# Editing a minibinder against Gp37

The starting design is a 79-residue, three-helix minibinder against Gp37, a protein from Alphaproteobacteria. Its second helix lies against the target's strands and a neighbouring loop, with the other helices adding contacts.

Target sequence: MIGEVEAAIVERLTGQLTGVKVEAFPDKPDTYNMHHPKGTVLVAFGRSTYSAPRSIDLVVQERRVEWDITLLMRNLRDHAGAYDVLDAIRLVLTGWRTSGCGKLMPVREQFLDQRQGVWTFVLTMAHSVTVVECAEEEDLPLLKRVNTEDDYGTTQAPPGEPDDD

Starting design: GRDPTREELEELRAILREVLLPYLGGRPPAERKLQGYFLFFHRWFRRNEGSDDFDVANLTPDQARYYMRRFVRHLERNR

Predicted starting complex, target first:
């Protein structure tokens, strides 16, 4: 699931962006090399948070999934530089969804670093996925017809980190 | 959290250079390699320790040393 969504984001960006290489974030820093003349876009799972279950009898909760889109660009403001690519990624991904997921929306853009002519930015995108318990064959009385109403509740992320030292 | 200042980022990178030194056999990394390690630290931290209210931008120098040492141990285990 995470790997499938990652691949879908990479495929979407590869198909929609020009002049940059798009790939999954590499595993190891010791061997990482950037070879694209204009820049590289790296896609990685950021994190997930889960809301409290919405139902007493059935585990139904919202999973908020964050994706980090890292830009490594040779230019900041010139034609097809970091600002232009940030704008393009935001345009291409906002409102887009892959099957089984909610629509992506931007959460945060941040300048991370600049060294030796390479500008690094991180765009965080997020979407929601409804998590339901595995449904198994029921041994209880049959229900012939079910009327359902959509649930309109607002989802909150659980509280955060333990204290540091 | 908030976006880090340029000065805060420079301090974090300086601490990372210091912490990486034993891992790199006593040779300081070239600047482009330090940039790569900082990028990987940011991703590692976000996946393993961070939250909306606690990310790399919020680290004090003492916290940065603590988490960067843990990141380096992670690198050692996965060499």
């Amino acid at each position: 699931m995470i790997g499938e969504v990652e691949a879908a984001i990479v495929e979407r960006l590869t198909g929609q962006l020009t002049g940059v290489k798009v790939e999954a974030f590499p595993d190891k820093p010791d061997t990482y090399n950037m070879h694209h003349p204009k820049g590289t876009v790296l896609v990685a799972f950021g994190r997930s948070t889960y809301s409290a279950p919405r139902s007493i009898d059935l585990v139904v909760q919202e999973r908020r999934v964050e994706w980090d889109i890292t830009l490594l660009m040779r230019n900041l403001r010139d034609h097809a530089g970091a600002y232009d690519v940030l704008d393009a990624i935001r345009l291409v991904l906002t409102g887009w969804r892959t099957s089984g997921c909610g629509k992506l929306m931007p959460v945060r853009e941040q300048f991370l670093d600049q060294r030796q002519g390479v500008w690094t930015f991180v765009l965080t995108m997020a979407h929601s996925v409804t998590v339901v318990e595995c449904a198994e064959e029921e041994d209880l009385p049959l229900l012939k017809r079910v009327n359902t109403e959509d649930d309109y509740g607002t989802t909150q992320a659980p509280p955060g980190e333990p204290d540091d030292d | 959290g908030r976006d880090p200042t340029r000065e805060e980022l420079e301090e974090l990178r300086a601490i990372l250079r210091e912490v990486l030194l034993p891992y790199l056999g006593g040779r300081p990394p070239a600047e482009r390699k330090l940039q790569g390690y900082f990028l990987f630290f940011h991703r590692w931290f976000r996946r393993n320790e961070g939250s909306d209210d606690f990310d790399v931008a919020n680290l004090t120098p003492d916290q940065a040393r603590y988490y960067m040492r843990r990141f380096v141990r992670h690198l050692e285990r996965n060499r």

The binder meets the target's loop around Pro29, and its strands from Arg47 across to Arg115. Each variant is made from the incumbent, the best design so far, and compared with it. All structures and outcomes here express a prediction model's view, and none comes from the lab.

## 1. What do K33Q and H42Y do?

The binder's Lys33 hydrogen-bonds to the backbone of target Pro29 and Asp30, while its His42 rests on target Leu112. The pair of edits is predicted to be harmful. The model cannot place this variant confidently, and neither edit can be singled out.

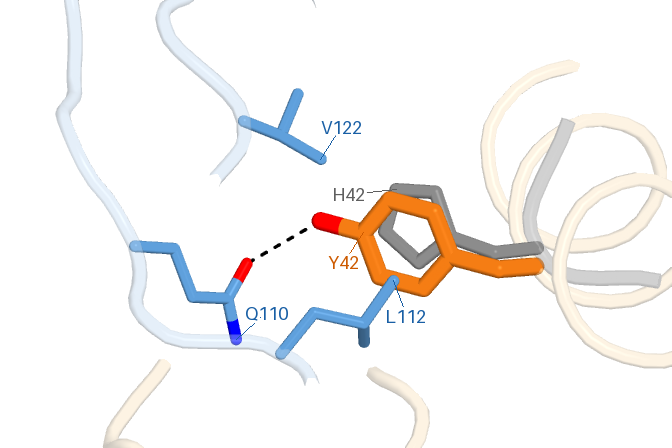
H42Y beside target Gln110, Leu112 and Val122, with the old side chain gray, the new one orange and target residues blue. Throughout, dashed lines are the polar contacts of just the one model drawn; the text counts only contacts that most of the models share.

## 2. How does R46V fare?

Binder Arg46 forms salt bridges with target Glu66 and Asp68, but also sits near the target's positive Arg47 and Arg108. With valine, the design is a poorer predicted binder. No reliable pose emerges, plausibly because valine cannot replace those bridges.

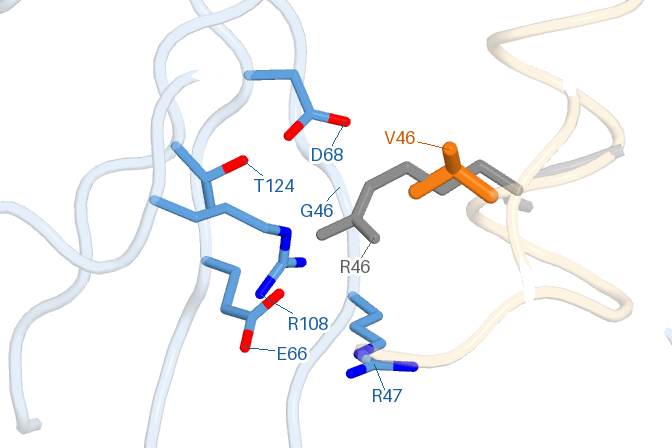
R46V near target Arg47, Glu66, Asp68 and Arg108.

## 3. What about R46E?

This edit reverses the charge facing that same mixed patch. The variant is less likely to bind, by the model, and its placement is uncertain. Glutamate might suit the target's arginines, but the two acids seem to matter more.

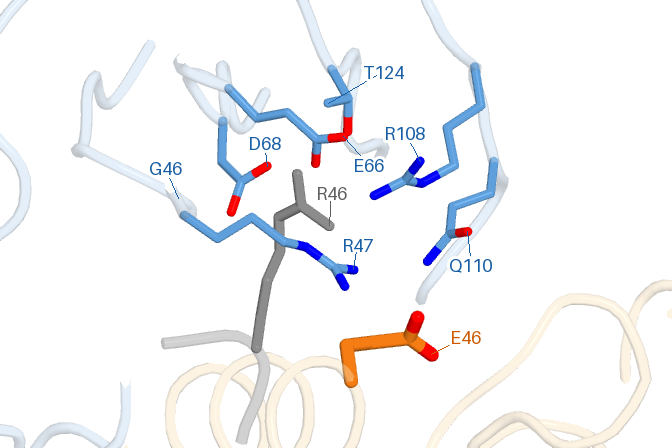
R46E among target Arg47, Glu66, Asp68 and Arg108.

## 4. What comes of Y37R and Q63R?

Binder Tyr37 lies against target Pro29 and hydrogen-bonds to Asp30; binder Gln63 has no steady contact. The edits are predicted to be very harmful, leaving no dependable pose. Losing the ring against proline is the likelier cause, though it is not tested alone.

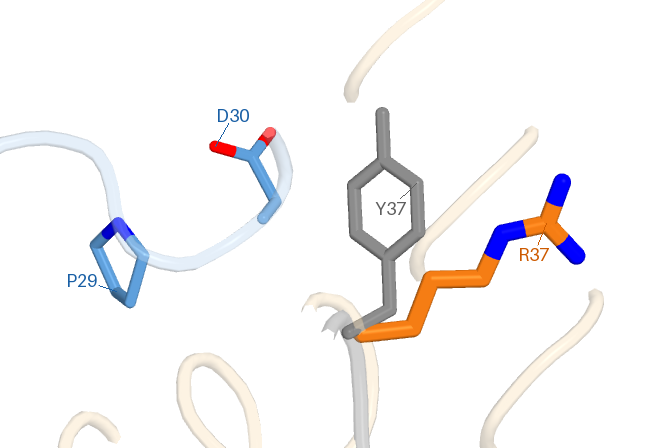
Y37R beside target Pro29 and Asp30.

## 5. What does G36Y change?

Gly36, in the binder's second helix, has no side chain and no steady target contact. Tyrosine here is predicted to be helpful, and this variant becomes the incumbent. Tyr36 packs against target Tyr32, Asn33 and Leu72 and hydrogen-bonds to the Met34 backbone, apparently filling space that glycine leaves empty. Binder Arg32 also gains a hydrogen bond to the backbone of target Gln116.

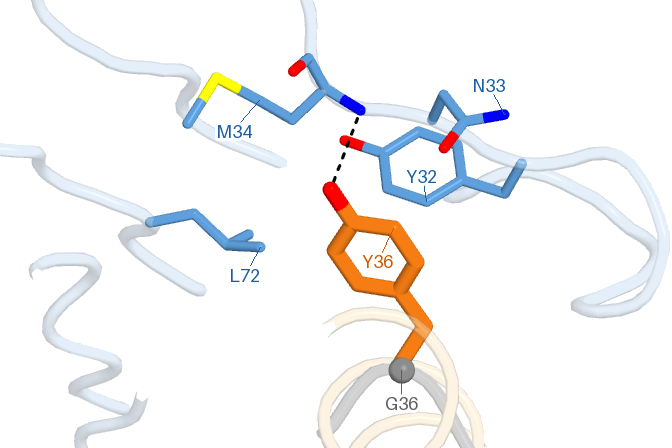
G36Y among target Tyr32, Asn33, Met34 and Leu72.

## 6. How do Y36D and H42Y compare?

These edits replace the new tyrosine and the histidine on target Leu112. The result is a poorer predicted binder. Binder Tyr42 adds contacts with target Gln110 and Val122, but Asp36 only grazes target Tyr32, and several other contacts lapse. The lost packing at position 36 probably outweighs any gain.

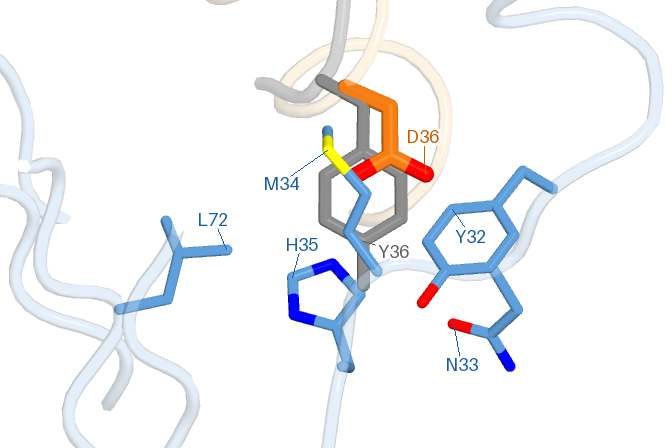
Y36D near target Tyr32, Asn33, Met34 and Leu72.

## 7. What follows from E10L, Y36Q, Y37R and R70N?

On the binder, Glu10 pairs with target Arg115, both tyrosines hold the target loop, and Arg70 has no steady partner. By the model, this variant is far less likely to bind. It has no trustworthy pose, and removing two adjacent rings is a plausible reason.

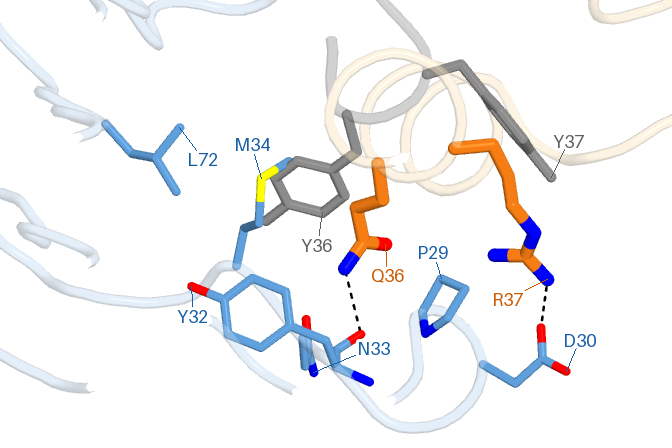
Y36Q and Y37R beside target Pro29, Asp30, Tyr32 and Met34.

## 8. What do K33Y and N78Y do?

Binder Lys33 hydrogen-bonds to the target backbone at Pro29, Asp30 and Tyr32, while the backbone of binder Asn78 bonds to target Lys28. Together the edits are predicted to be strongly harmful. The pose is uncertain, but tyrosine may be unable to reach several backbone oxygens as flexible lysine does.

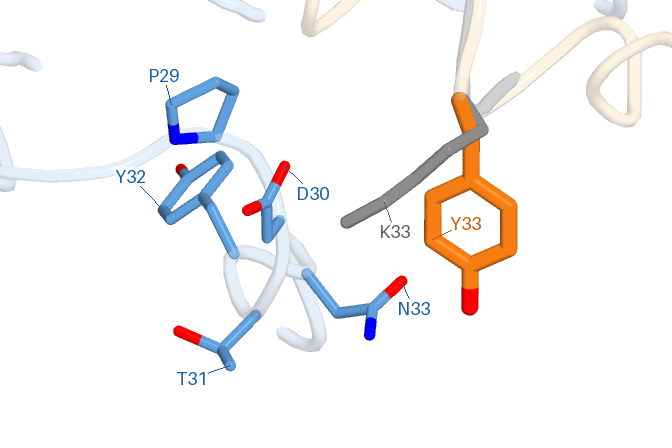
K33Y, laid onto the earlier design's pose, beside target Pro29, Asp30 and Tyr32.

## 9. How do R6F, Y36S, F40L and R43H fare?

The binder's Tyr36 and Phe40 pack along the target loop, its Arg43 touches target Phe25 and Ala44, and its Arg6 has no steady contact. This is a far poorer predicted binder, with no confident placement. Shrinking two aromatic residues may be responsible, though four edits blur the cause.

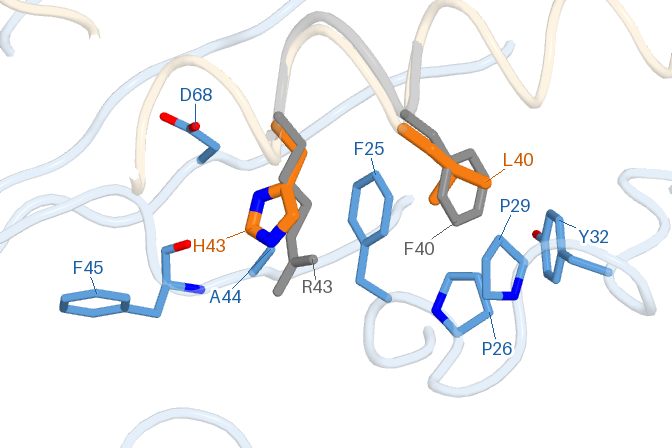
F40L and R43H near target Phe25, Pro29, Tyr32 and Ala44.

## 10. What about L9F, Q35L, Y36I and H74F?

Besides Tyr36, these edits replace binder Leu9, which touches target Phe111, and binder Gln35, which hydrogen-bonds to target Thr120 and the Val118 backbone. Binder His74 has no steady partner. The variant is much less likely to bind, by the model. Ile36 still touches the target loop but makes no hydrogen bond, and Leu35 has no lasting contact. Greasy side chains seem poor substitutes for those polar links.

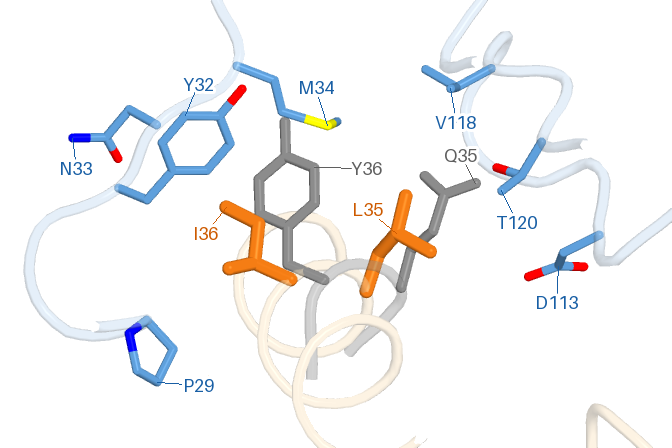
Y36I and Q35L near target Tyr32, Met34, Val118 and Thr120.

## 11. What comes of K33Y, Y36F, R70G and L75N?

The binder's Lys33 and Tyr36 bond to the target loop's backbone, its Leu75 rests on target Pro29, and its Arg70 makes no steady contact. The combination is predicted to be very harmful. No reliable pose remains, perhaps because three contacts with one loop are disturbed at once.

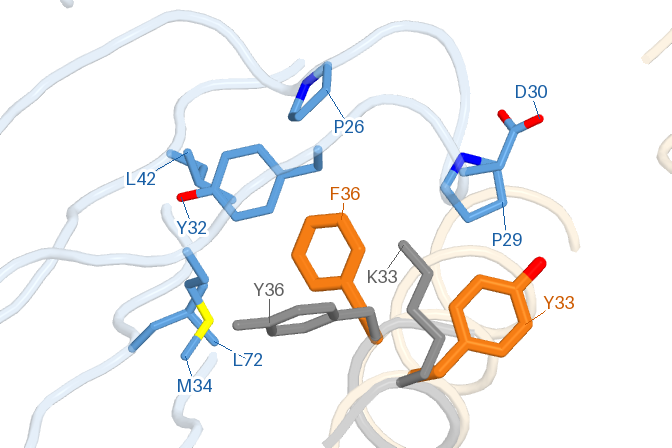
Y36F and K33Y beside target Pro29, Asp30, Tyr32 and Met34.

## 12. What do F38H, H42R, R46D and S51E change?

Binder Phe38 and His42 both cover target Leu112, binder Arg46 bridges to the two acids, and binder Ser51 brushes target Arg47. The variant is a much poorer predicted binder. Arg42 still reaches target Leu112, but His38 only skims target Asp113, and Asp46 and Glu51 find no steady partners. As with R46E, losing the salt bridges probably contributes.

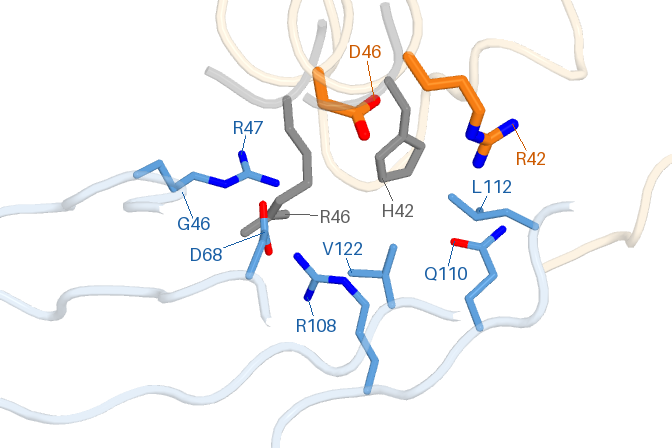
R46D and H42R near target Arg47, Asp68, Arg108 and Leu112.

## 13. How does F40I compare?

Binder Phe40 nestles among target Phe25, Pro26, Lys28, Pro29 and Tyr32. This single edit makes the design far less likely to bind, by the model, and the pose becomes uncertain. Isoleucine is also hydrophobic, so this cradle of prolines and aromatics appears to need a broad, flat ring.

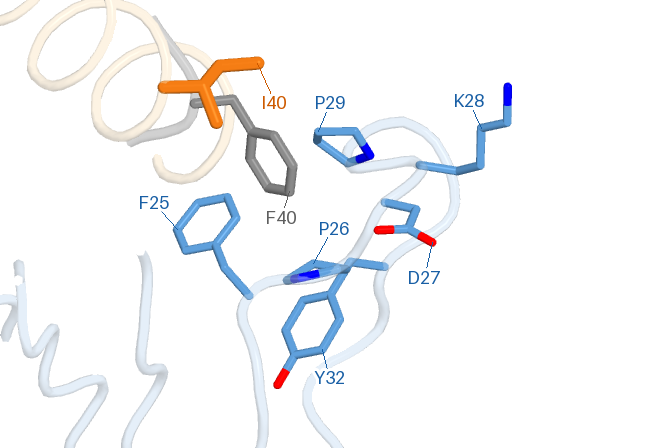
F40I among target Phe25, Pro26, Pro29 and Tyr32.

## 14. What follows from K33R and S51D?

Binder Lys33 bonds to the target loop's backbone, and binder Ser51 lightly touches target Arg47. The result is a better predicted binder, so both edits join the incumbent. Arg33 keeps backbone bonds to target Pro29 and Tyr32 and adds a hydrogen bond to Asn33, although binder Tyr36 leaves target Leu72. Asp51 still only grazes target Arg47. Arginine's wider reach may help, as may aspartate's complementary charge.

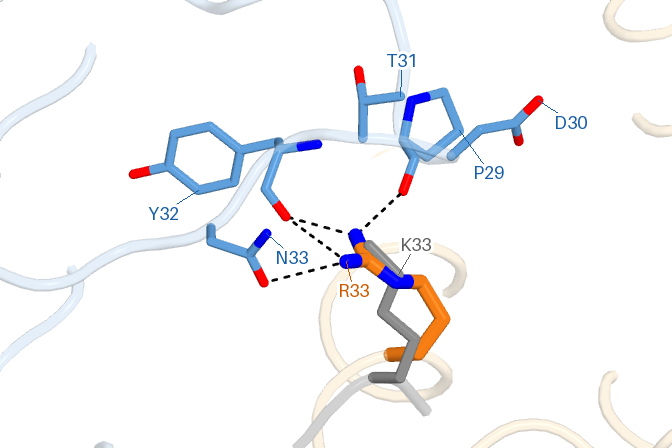
K33R beside target Pro29, Asp30, Tyr32 and Asn33.

## 15. What do P4H and Y66H do?

Binder Pro4 skims target Gln110 and Phe111, and binder Tyr66 has no steady contact. The edits are predicted to be harmless but bring no gain, so the incumbent stays. Neither histidine engages the target steadily, which probably explains the indifference.

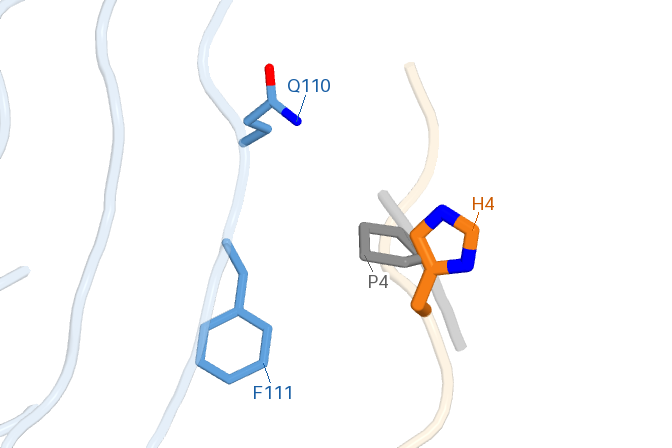
P4H near target Gln110 and Phe111.

## 16. How do R13Y and R43H fare?

Binder Arg13 forms a salt bridge with target Asp113 but sits close to the positive Arg115; binder Arg43 lies on target Phe25 and Ala44. This variant is more likely to bind, by the model, and becomes the incumbent. Tyr13 hydrogen-bonds to target Asp113 and packs against it and Arg115, while His43 keeps the contact with target Phe25. Relief of charge repulsion is a reasonable explanation, though neither edit is isolated.

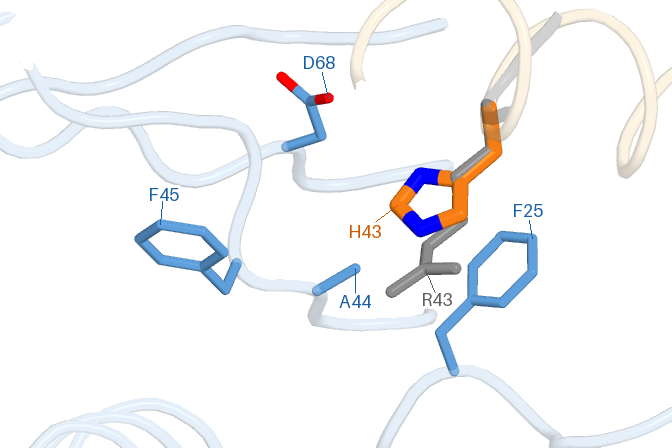
R43H beside target Phe25 and Ala44.

## 17. What comes of G1N, D3S, E10D and H42Y?

On the binder, Gly1 brushes target Arg108, Asp3 bonds to the backbone of target Phe111, Glu10 pairs with target Arg115, and His42 touches target Gln110 and Leu112. The set is predicted to be helpful, and all four edits are kept.

Ser3 and Asp10 preserve those polar links, Asn1 makes only glancing contact, and Tyr42 spans target Leu112 and Val122. The binder's Arg2 and Pro4 gain contacts with the target strand, while its Glu31 loses a salt bridge. Broader packing on the strands may explain the gain, but H42Y also appears in two poorer variants and cannot take the credit alone.

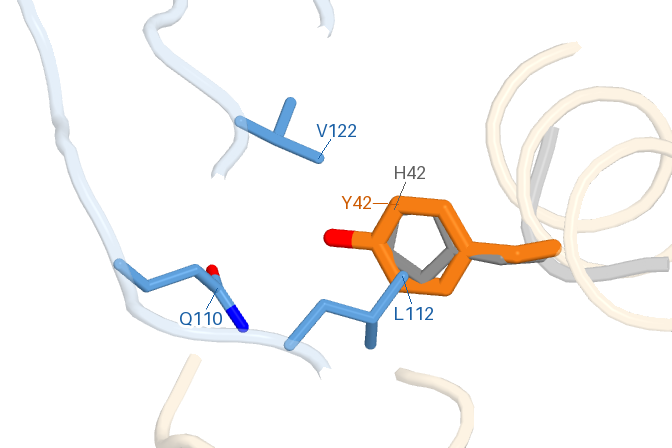
H42Y beside target Gln110, Leu112 and Val122.

## What does Gp37 want from a binder?

Variant 17 is the best overall and a far better predicted binder than the start, with a confidently modelled interface. It carries G1N, D3S, E10D, R13Y, K33R, G36Y, H42Y, R43H and S51D.

Final design: NRSPTREELDELYAILREVLLPYLGGRPPAERRLQYYFLFFYHWFRRNEGDDDFDVANLTPDQARYYMRRFVRHLERNR

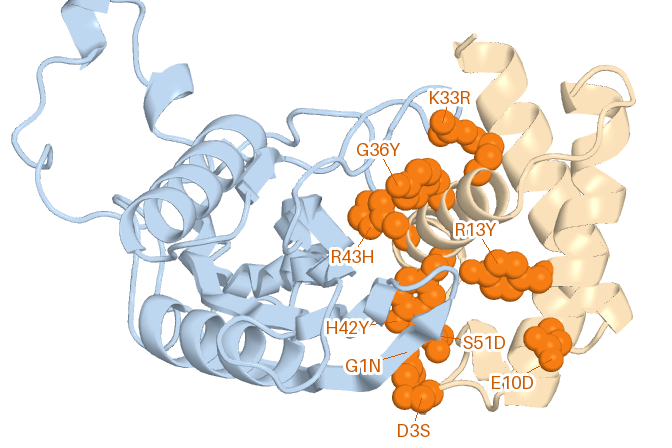
The final complex, with the target pale blue, the binder pale orange and side chains that differ from the start as orange spheres.

The predictions favor aromatic rings against the target loop from Phe25 to Met34. Single edits support the binder's Phe40 and Tyr36, while combined edits point to its Tyr37 and to a long, positive hydrogen-bond donor at position 33.

On the strands, they favor binder Arg46 facing target Glu66 and Asp68. More tentatively, they favor a polar Gln35, tyrosines at binder positions 13 and 42, and an acid at position 10 facing target Arg115.

The changes to avoid, by the model, are trading the loop-facing rings for smaller or charged side chains, putting glutamine or tyrosine at position 33, and removing or reversing the charge at position 46.